# Mutating a minibinder against a CoxS/CutS-like protein

The target is a bacterial aerobic-type carbon monoxide dehydrogenase small subunit, CoxS/CutS-like protein.

Target sequence: MGEIEKISLWVIVNGVVHEDLVDPRLLLSDYLRINLGLTGTHVGCEHGVCGSCTILVDGASSRSCLMLAVQANGLEICTVESLGSPDNLNPLQKAFNENHGLQCGFCTPGMLMTSTEMLQKYPLKTDEEIRELLSGNLCRCTGYQGIVDAVRECARKRDAGVISIEDISPRTERSL

Starting binder: QTMKEAQEEFMKKAENSSYEQFMKDIREFLLDVVDKFYTPENSEEFLKDIKEMYKEINPLQYKLAYDEFFNQ

Here is the predicted structure of the unmutated complex.
Amino acid sequence: MGEIEKISLWVIVNGVVHEDLVDPRLLLSDYLRINLGLTGTHVGCEHGVCGSCTILVDGASSRSCLMLAVQANGLEICTVESLGSPDNLNPLQKAFNENHGLQCGFCTPGMLMTSTEMLQKYPLKTDEEIRELLSGNLCRCTGYQGIVDAVRECARKRDAGVISIEDISPRTERSL
Amino acid sequence: QTMKEAQEEFMKKAENSSYEQFMKDIREFLLDVVDKFYTPENSEEFLKDIKEMYKEINPLQYKLAYDEFFNQ
Repeated sequence: MGEIEKISLWVIVNGVVHEDLVDPRLLLSDYLRINLGLTGTHVGCEHGVCGSCTILVDGASSRSCLMLAVQANGLEICTVESLGSPDNLNPLQKAFNENHGLQCGFCTPGMLMTSTEMLQKYPLKTDEEIRELLSGNLCRCTGYQGIVDAVRECARKRDAGVISIEDISPRTERSL
Repeated sequence: QTMKEAQEEFMKKAENSSYEQFMKDIREFLLDVVDKFYTPENSEEFLKDIKEMYKEINPLQYKLAYDEFFNQ
């Protein structure tokens, strides 16, 4: 087999425009981790079962290990790095920390991205609703309860006006 | 065979797959699509078509994950 000719990719990642020549067979998760150095996105299993590679693509959760990088051409990607920094955690990250949702660091980035989408899009009135929406992210290291508790806390604060949707949303170039 | 026809065949087969089987099949499918349909001469059209493919496949993978975890 000869080498396949690279293709021009244009994508926004965490508010920054990237223009790269890539192998059209390159996985999006490998592009983010290897080409961009965004190692907060984890690949938890070879088969994509755990959801640890979850990111937001145009605001919708997606499994980056089940996508080619070229499928994101012209789209906006947000990874866990866009939510906050070690010195400035957003309210959801703080709630994960306080409720022991960070027992194993491997699943946490994907859980944070899924939870961010959930808080933006759903009422989250009951723990059952929260568990159903988290069902695509498997975590063998935690019993989910800490994550459910953190999401419930943020949903209540959102509803009470203590935090806003913007407070837990990916930080864009204009917001940084 | 067109990319759209290949996608329709994959989606129809995948609707009844377990989540684990879907995960194995989707990677091979995407790579096969690249190998069969990409050329340097059609890169703009290919990028458009492969992006549309993501938009249809992504909801299916979440449905299958939900069924596996909650409905078994």

Every structure and every effect on binding described here is a computed prediction, not a measurement.

1. How does Pro40Met alter the way the binder recognises the target? Prediction: Recognition worsens sharply against the starting design, our reference until a variant beats it. The binder's Pro40 lies in a loop against target Glu5, and with methionine there is no reliable binding pose. Proline's rigidity may hold that loop in shape.

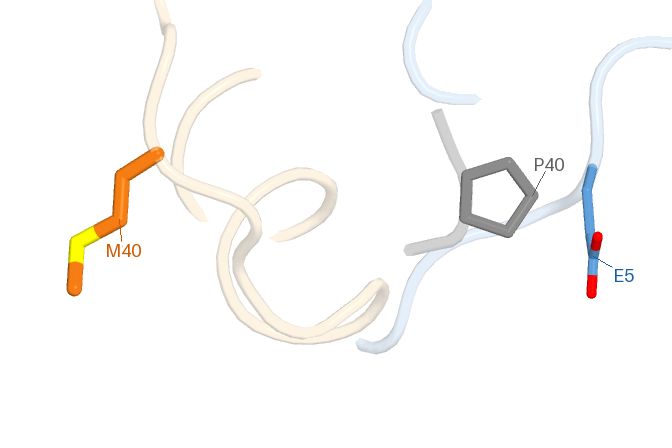
Pro40Met overlaid on the reference pose near target Glu5, with the old side chain gray, the new one orange and target residues blue. Dashes in these pictures mark polar contacts in a single prediction; the text goes by what most predictions agree on, which may be fewer bonds.

2. Would Arg27His, Met53Ala, Gln61Tyr and Tyr66Gln be a step backward for this binder? Prediction: Yes, binding worsens. In helix 3, Tyr61 gains hydrogen bonds to target Arg63 and the Gly136 backbone, but Gln66 only grazes target Glu132, where tyrosine packed. The binder's Tyr62 also lets go of target Ser61. The losses may outweigh the gains, though no mutation is isolated.

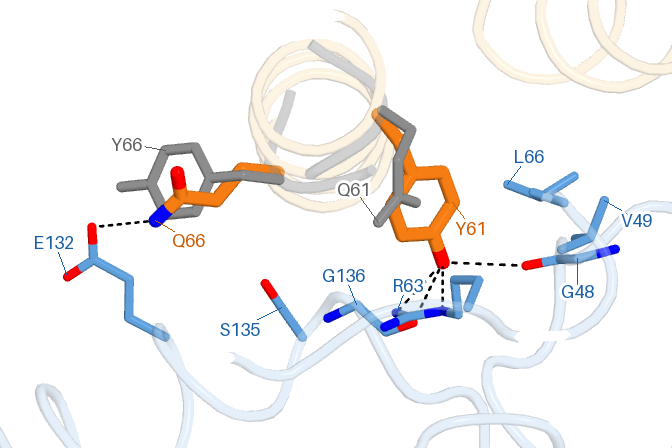
Gln61Tyr and Tyr66Gln near target Arg63, Leu66, Glu132 and Gly136.

3. What do Arg27Gln, Leu47Phe, Ile50Val and Phe69Leu do to the strength of the complex? Prediction: They weaken it greatly. In the reference, Leu47 and Ile50 of helix 3 both rest on target Val70. Resizing them could spoil that fit, but the variant's placement is too uncertain to show which mutation matters.

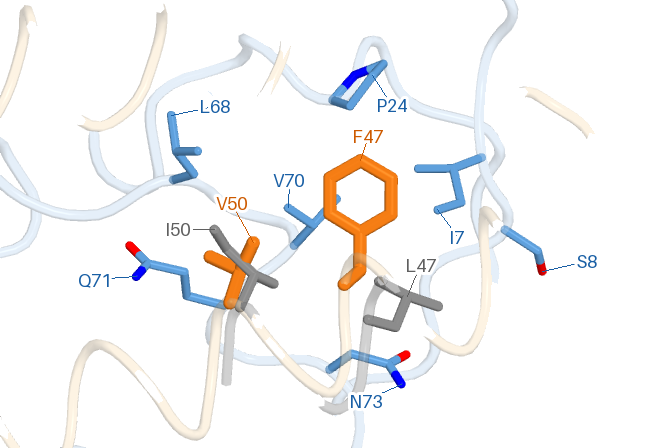
Leu47Phe and Ile50Val overlaid on the reference pose near target Ile7, Val70 and Gln71.

4. Are Pro40Arg, Leu47Phe, Ile50Met and Lys51Met a help, a hindrance or neither for binding? Prediction: A major hindrance. They replace the loop proline and the helix 3 side chains facing target Ile7, Val70, Gln71 and Leu75. No dependable pose emerges, so the loop, the helix or both could be responsible.

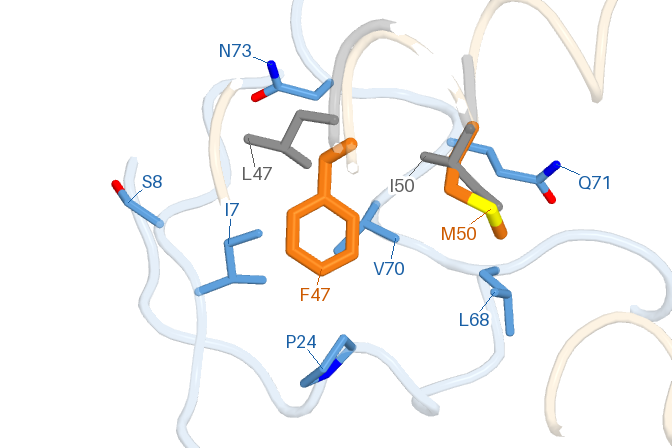
Leu47Phe and Ile50Met overlaid on the reference pose near target Ile7, Val70 and Gln71.

5. How does Leu47Ile alter recognition of the target? Prediction: Recognition worsens. Leucine reaches target Ile7, Val70 and Asn73, whereas isoleucine keeps only Ile7, and the binder's Ile50 loses target Val70 too. Isoleucine is the same size but branches nearer the backbone, which suggests that shape matters here as well as hydrophobicity.

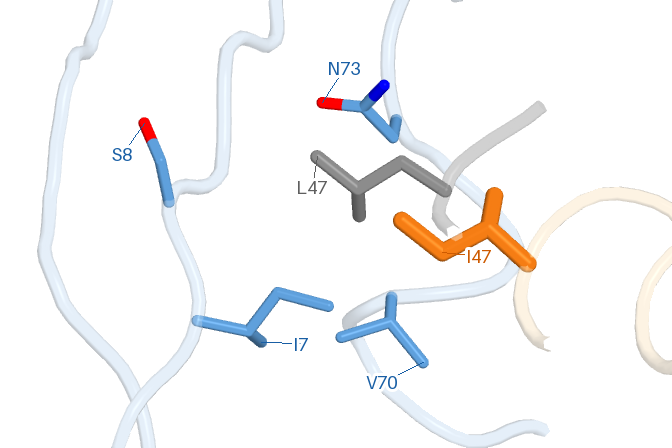
Leu47Ile near target Ile7, Val70 and Asn73.

6. Would Leu47Glu be a step backward? Prediction: Yes, binding is far worse. The binder can no longer be placed with confidence. Glutamate puts a charge where leucine meets the nonpolar target residues Ile7 and Val70, which probably cannot repay the cost of stripping away its water.

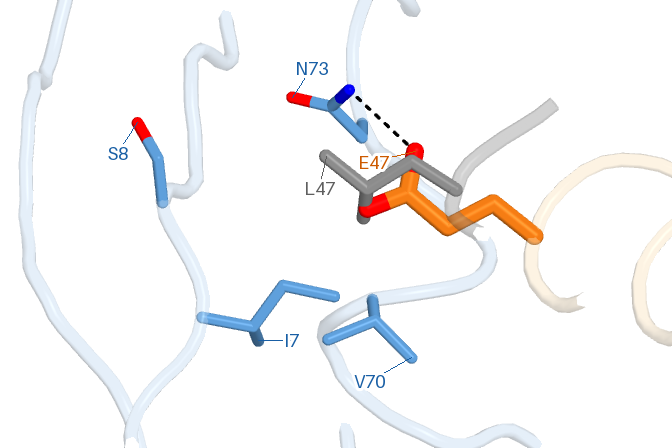
Leu47Glu near target Ile7, Val70 and Asn73.

7. What does Ile26Val do to the strength of the complex? Prediction: Nothing notable. Ile26, in helix 2, leans on target Leu66, and the shorter valine only brushes it. That contact seems to contribute little. The starting design remains the reference.

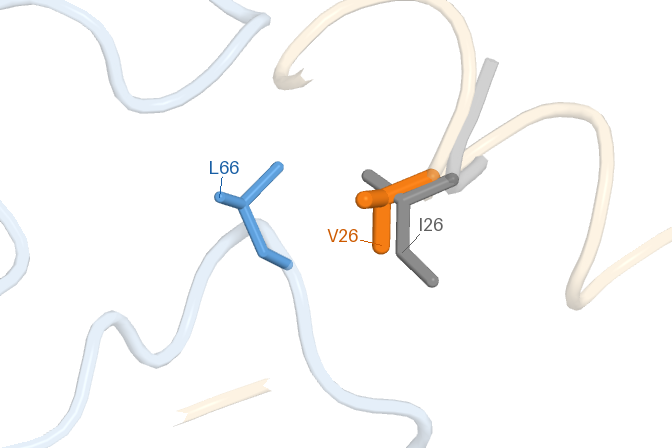
Ile26Val beside target Leu66.

8. What is your verdict on Tyr19Glu, Arg27Lys, Phe46Leu and Ala65Gly: help, hindrance or neither? Prediction: A severe hindrance. Position 19, in helix 2, loses its hydrogen bond to target Arg63, and Lys27 bonds to the target backbone at Glu46 instead of Cys65. The binder shifts, breaking its Ile50 contact with target Val70. Glycine may also loosen helix 3, but these effects cannot be separated.

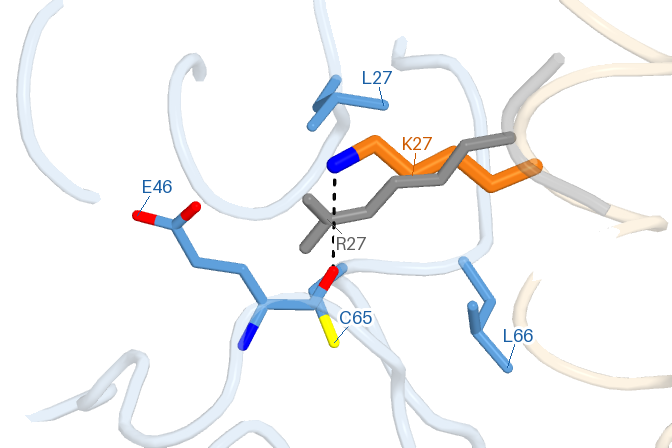
Arg27Lys near target Leu27, Glu46, Cys65 and Leu66.

9. How does Ala65Ile alter the way the binder recognises the target? Prediction: Recognition improves. Alanine, in helix 3, scarcely reaches target Ser135 and Gly136, while isoleucine packs against target Arg63 and Gly136. The binder's Tyr66 gains a hydrogen bond to target Glu132, although hydrogen bonds elsewhere are lost. The larger side chain plausibly fills spare room. This variant becomes the reference.

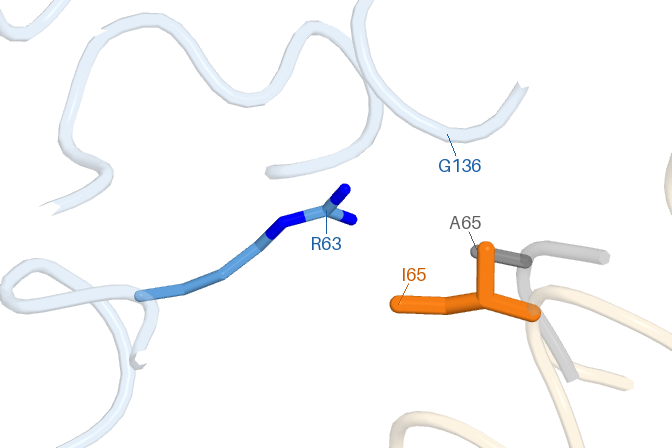
Ala65Ile near target Arg63 and Gly136.

10. Would Phe69Tyr be a step backward? Prediction: No, more like standing still. In this reference, Phe69, late in helix 3, only skims target Val49 and Ser135. Tyrosine skims Val49 as well, and its hydroxyl finds no partner on the target, which may explain the indifference. It is not kept.

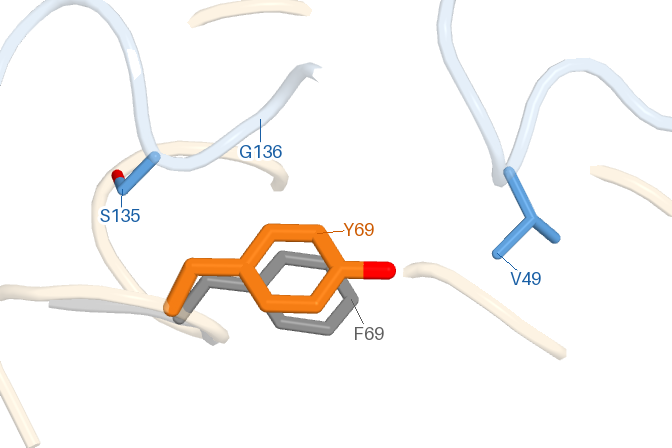
Phe69Tyr near target Val49, Ser135 and Gly136.

11. What do Met23Ile, Leu31Trp, Asp35Met and Leu47Gln do to the strength of the complex? Prediction: They weaken it drastically. In the reference, helix 2 holds target Arg25 through Leu31 packing and an Asp35 salt bridge. Methionine cannot form that bridge, and Gln47 brings a polar group to a largely nonpolar patch. Either could hurt, but there is no trustworthy pose to inspect.

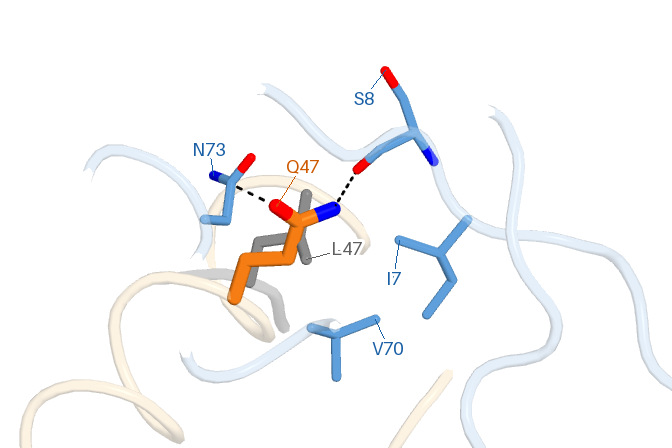
Leu47Gln near target Ile7, Val70 and Asn73.

12. Is Tyr38Phe a help, a hindrance or neither? Prediction: Neither, really. This loop residue gives up hydrogen bonds to the target backbone at Glu5 and Lys6, yet its ring still lies against target Ile7 and Pro24. The ring therefore seems more important than the hydroxyl. The reference keeps tyrosine.

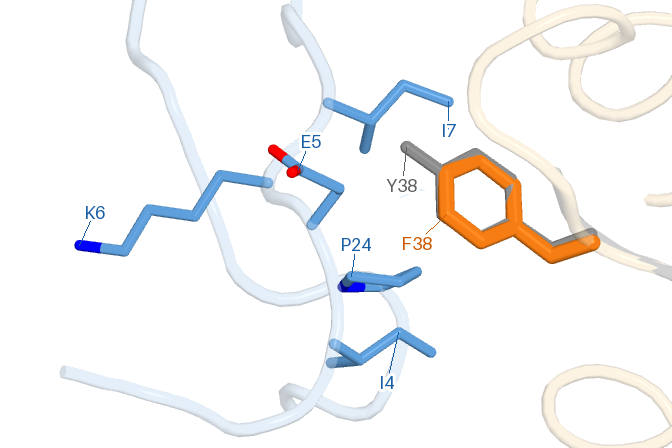
Tyr38Phe near target Glu5, Lys6, Ile7 and Pro24.

13. How does Phe70Leu alter recognition? Prediction: Recognition is essentially unchanged. Either side chain, near the end of helix 3, rests on target Glu132, so a ring appears unnecessary. The binder's Tyr66 loses that glutamate while its Arg27 gains a hydrogen bond to the target's Glu46 backbone, perhaps an even trade. The reference stands.

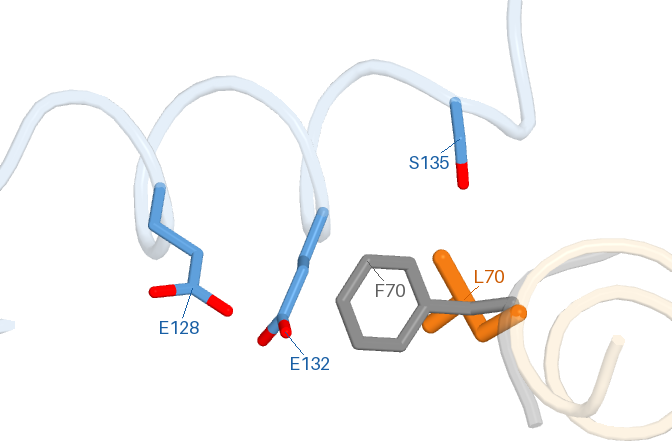
Phe70Leu near target Glu128, Glu132 and Ser135.

14. Would Arg27Tyr, Gln61Asp, Ile65Gln and Phe70Tyr be a step backward? Prediction: Yes, a large one. Asp61 and Gln65 make no lasting contact, Tyr70 moves from target Glu132 to Ser135, and the binder's Asn58 and Tyr62 lose contacts with target Ser61. Giving up the Ile65 packing may contribute, but it is not tested alone here.

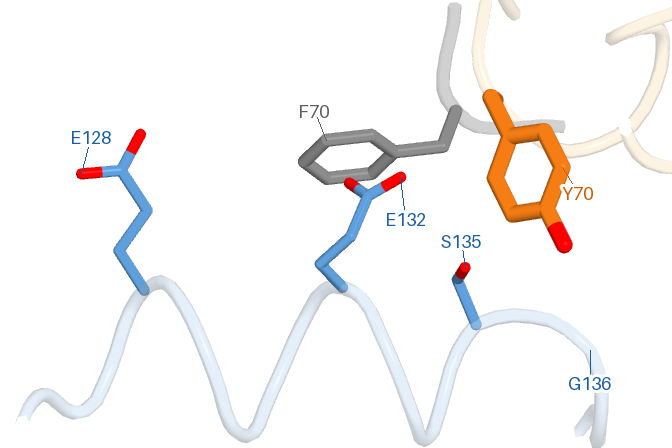
Phe70Tyr near target Glu128, Glu132, Ser135 and Gly136.

15. What do Arg27His, Val34Ile, Tyr62Met and Phe69Leu do to the strength of the complex? Prediction: They weaken it. Ile34, in helix 2, adds target Leu68, and Leu69 settles on target Ser135 and Gly136. However, His27 loses target Leu66, and Met62 only grazes target Ser61, where tyrosine packed. With gains beside losses, the contacts do not clearly explain the result.

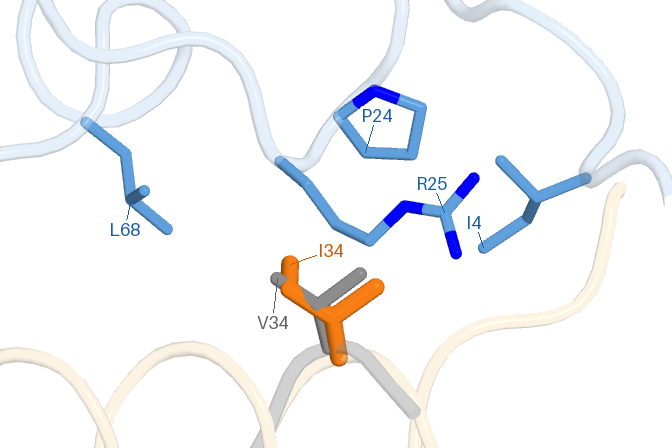
Val34Ile near target Pro24, Arg25 and Leu68.

16. What is your verdict on Tyr54Leu: help, hindrance or neither? Prediction: A major hindrance. From the middle of helix 3, tyrosine spans target Val57, Ser62, Met67, Gln71 and Leu75 and forms a hydrogen bond with Ser62. Leucine retains only Met67, and nearby contacts with target Ser61 also go. This hollow appears to need the ring's reach, and perhaps its hydroxyl.

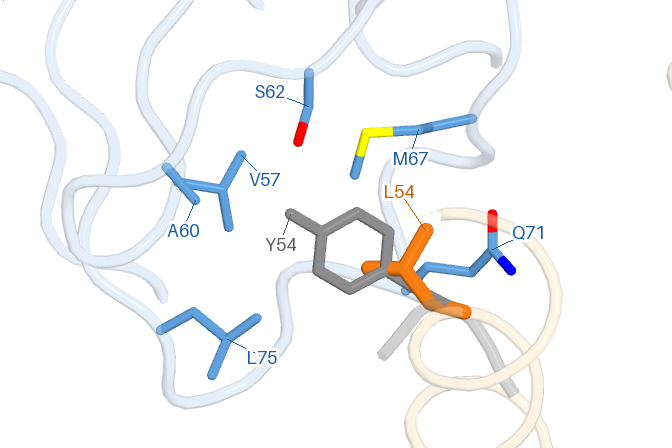
Tyr54Leu near target Val57, Ser62, Met67, Gln71 and Leu75.

17. How do Ile50Ala, Lys51Arg, Phe69Tyr and Phe70Lys alter recognition? Prediction: Recognition improves. Along helix 3, Ala50 gives up target Val70 but keeps Gln71, and Arg51 adds a hydrogen bond to the target's Asn73 backbone. Lys70 forms a salt bridge with target Glu132, while Tyr69 bonds to target Glu128 and lies along Arg131, Glu132 and Ser135. Polar groups plausibly suit this charged target helix. Phe69Tyr alone changes little, so any benefit from it seems to depend on its companions. All four join the reference.

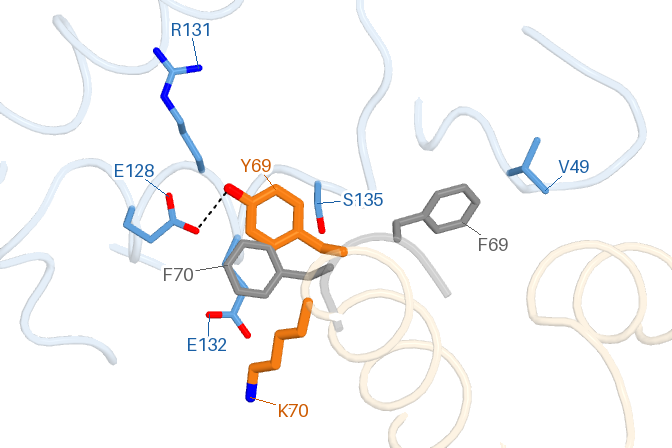
Phe69Tyr and Phe70Lys near target Glu128, Arg131, Glu132 and Ser135.

18. Would Asp35Trp, Pro40Asp, Leu47Gln and Tyr66Lys be a step backward? Prediction: Yes, binding worsens greatly. They remove the salt bridge to target Arg25, the loop proline, the leucine facing target Ile7 and Val70, and the ring against target Glu132 and Leu133. No reliable pose remains, echoing Pro40Met and Leu47Glu, though each mutation's share is unknown.

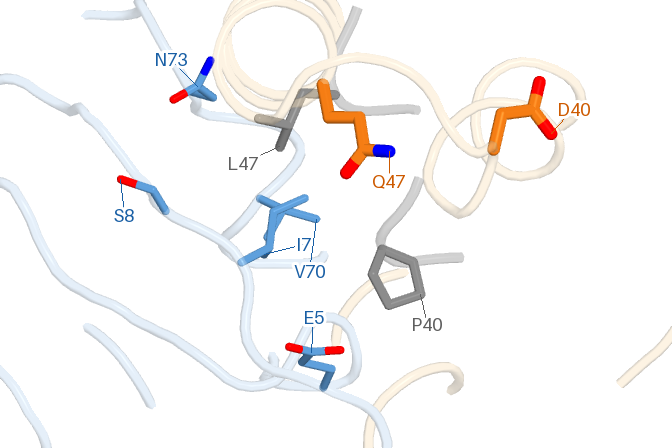
Leu47Gln and Pro40Asp overlaid on the reference pose near target Glu5, Ile7, Val70 and Asn73.

The best design is variant 17, which carries Ile50Ala, Lys51Arg, Ala65Ile, Phe69Tyr and Phe70Lys. It is predicted to bind far better than the starting design, with a confidently modelled interface.

Final binder: QTMKEAQEEFMKKAENSSYEQFMKDIREFLLDVVDKFYTPENSEEFLKDAREMYKEINPLQYKLIYDEYKNQ

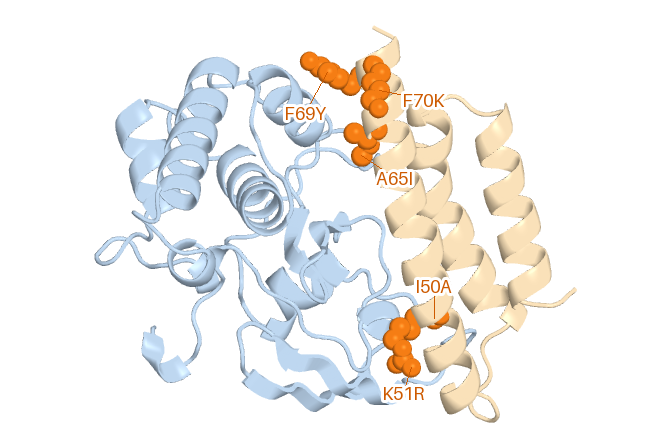
The final complex, with the target pale blue, the binder pale orange and side chains that differ from the start as orange spheres.

Against this target, the predictions favor two anchors on the binder's helix 3: leucine at 47, against target Ile7 and Val70, and tyrosine at 54, reaching between target Ser62, Met67 and Gln71. They also favor proline at loop position 40 and isoleucine over alanine at 65, beside target Gly136. Either tyrosine or phenylalanine serves at binder position 38, and position 26 tolerates valine.

The binder's Ala50, Arg51, Tyr69 and Lys70 are favored as a set, with the last two offering a hydrogen bond and a positive charge to target Glu128 and Glu132. Keeping Asp35 opposite target Arg25 looks prudent, although it is never changed alone. The predictions argue against a charge or early branching at binder position 47, shrinking Tyr54 to leucine, and giving up the loop proline.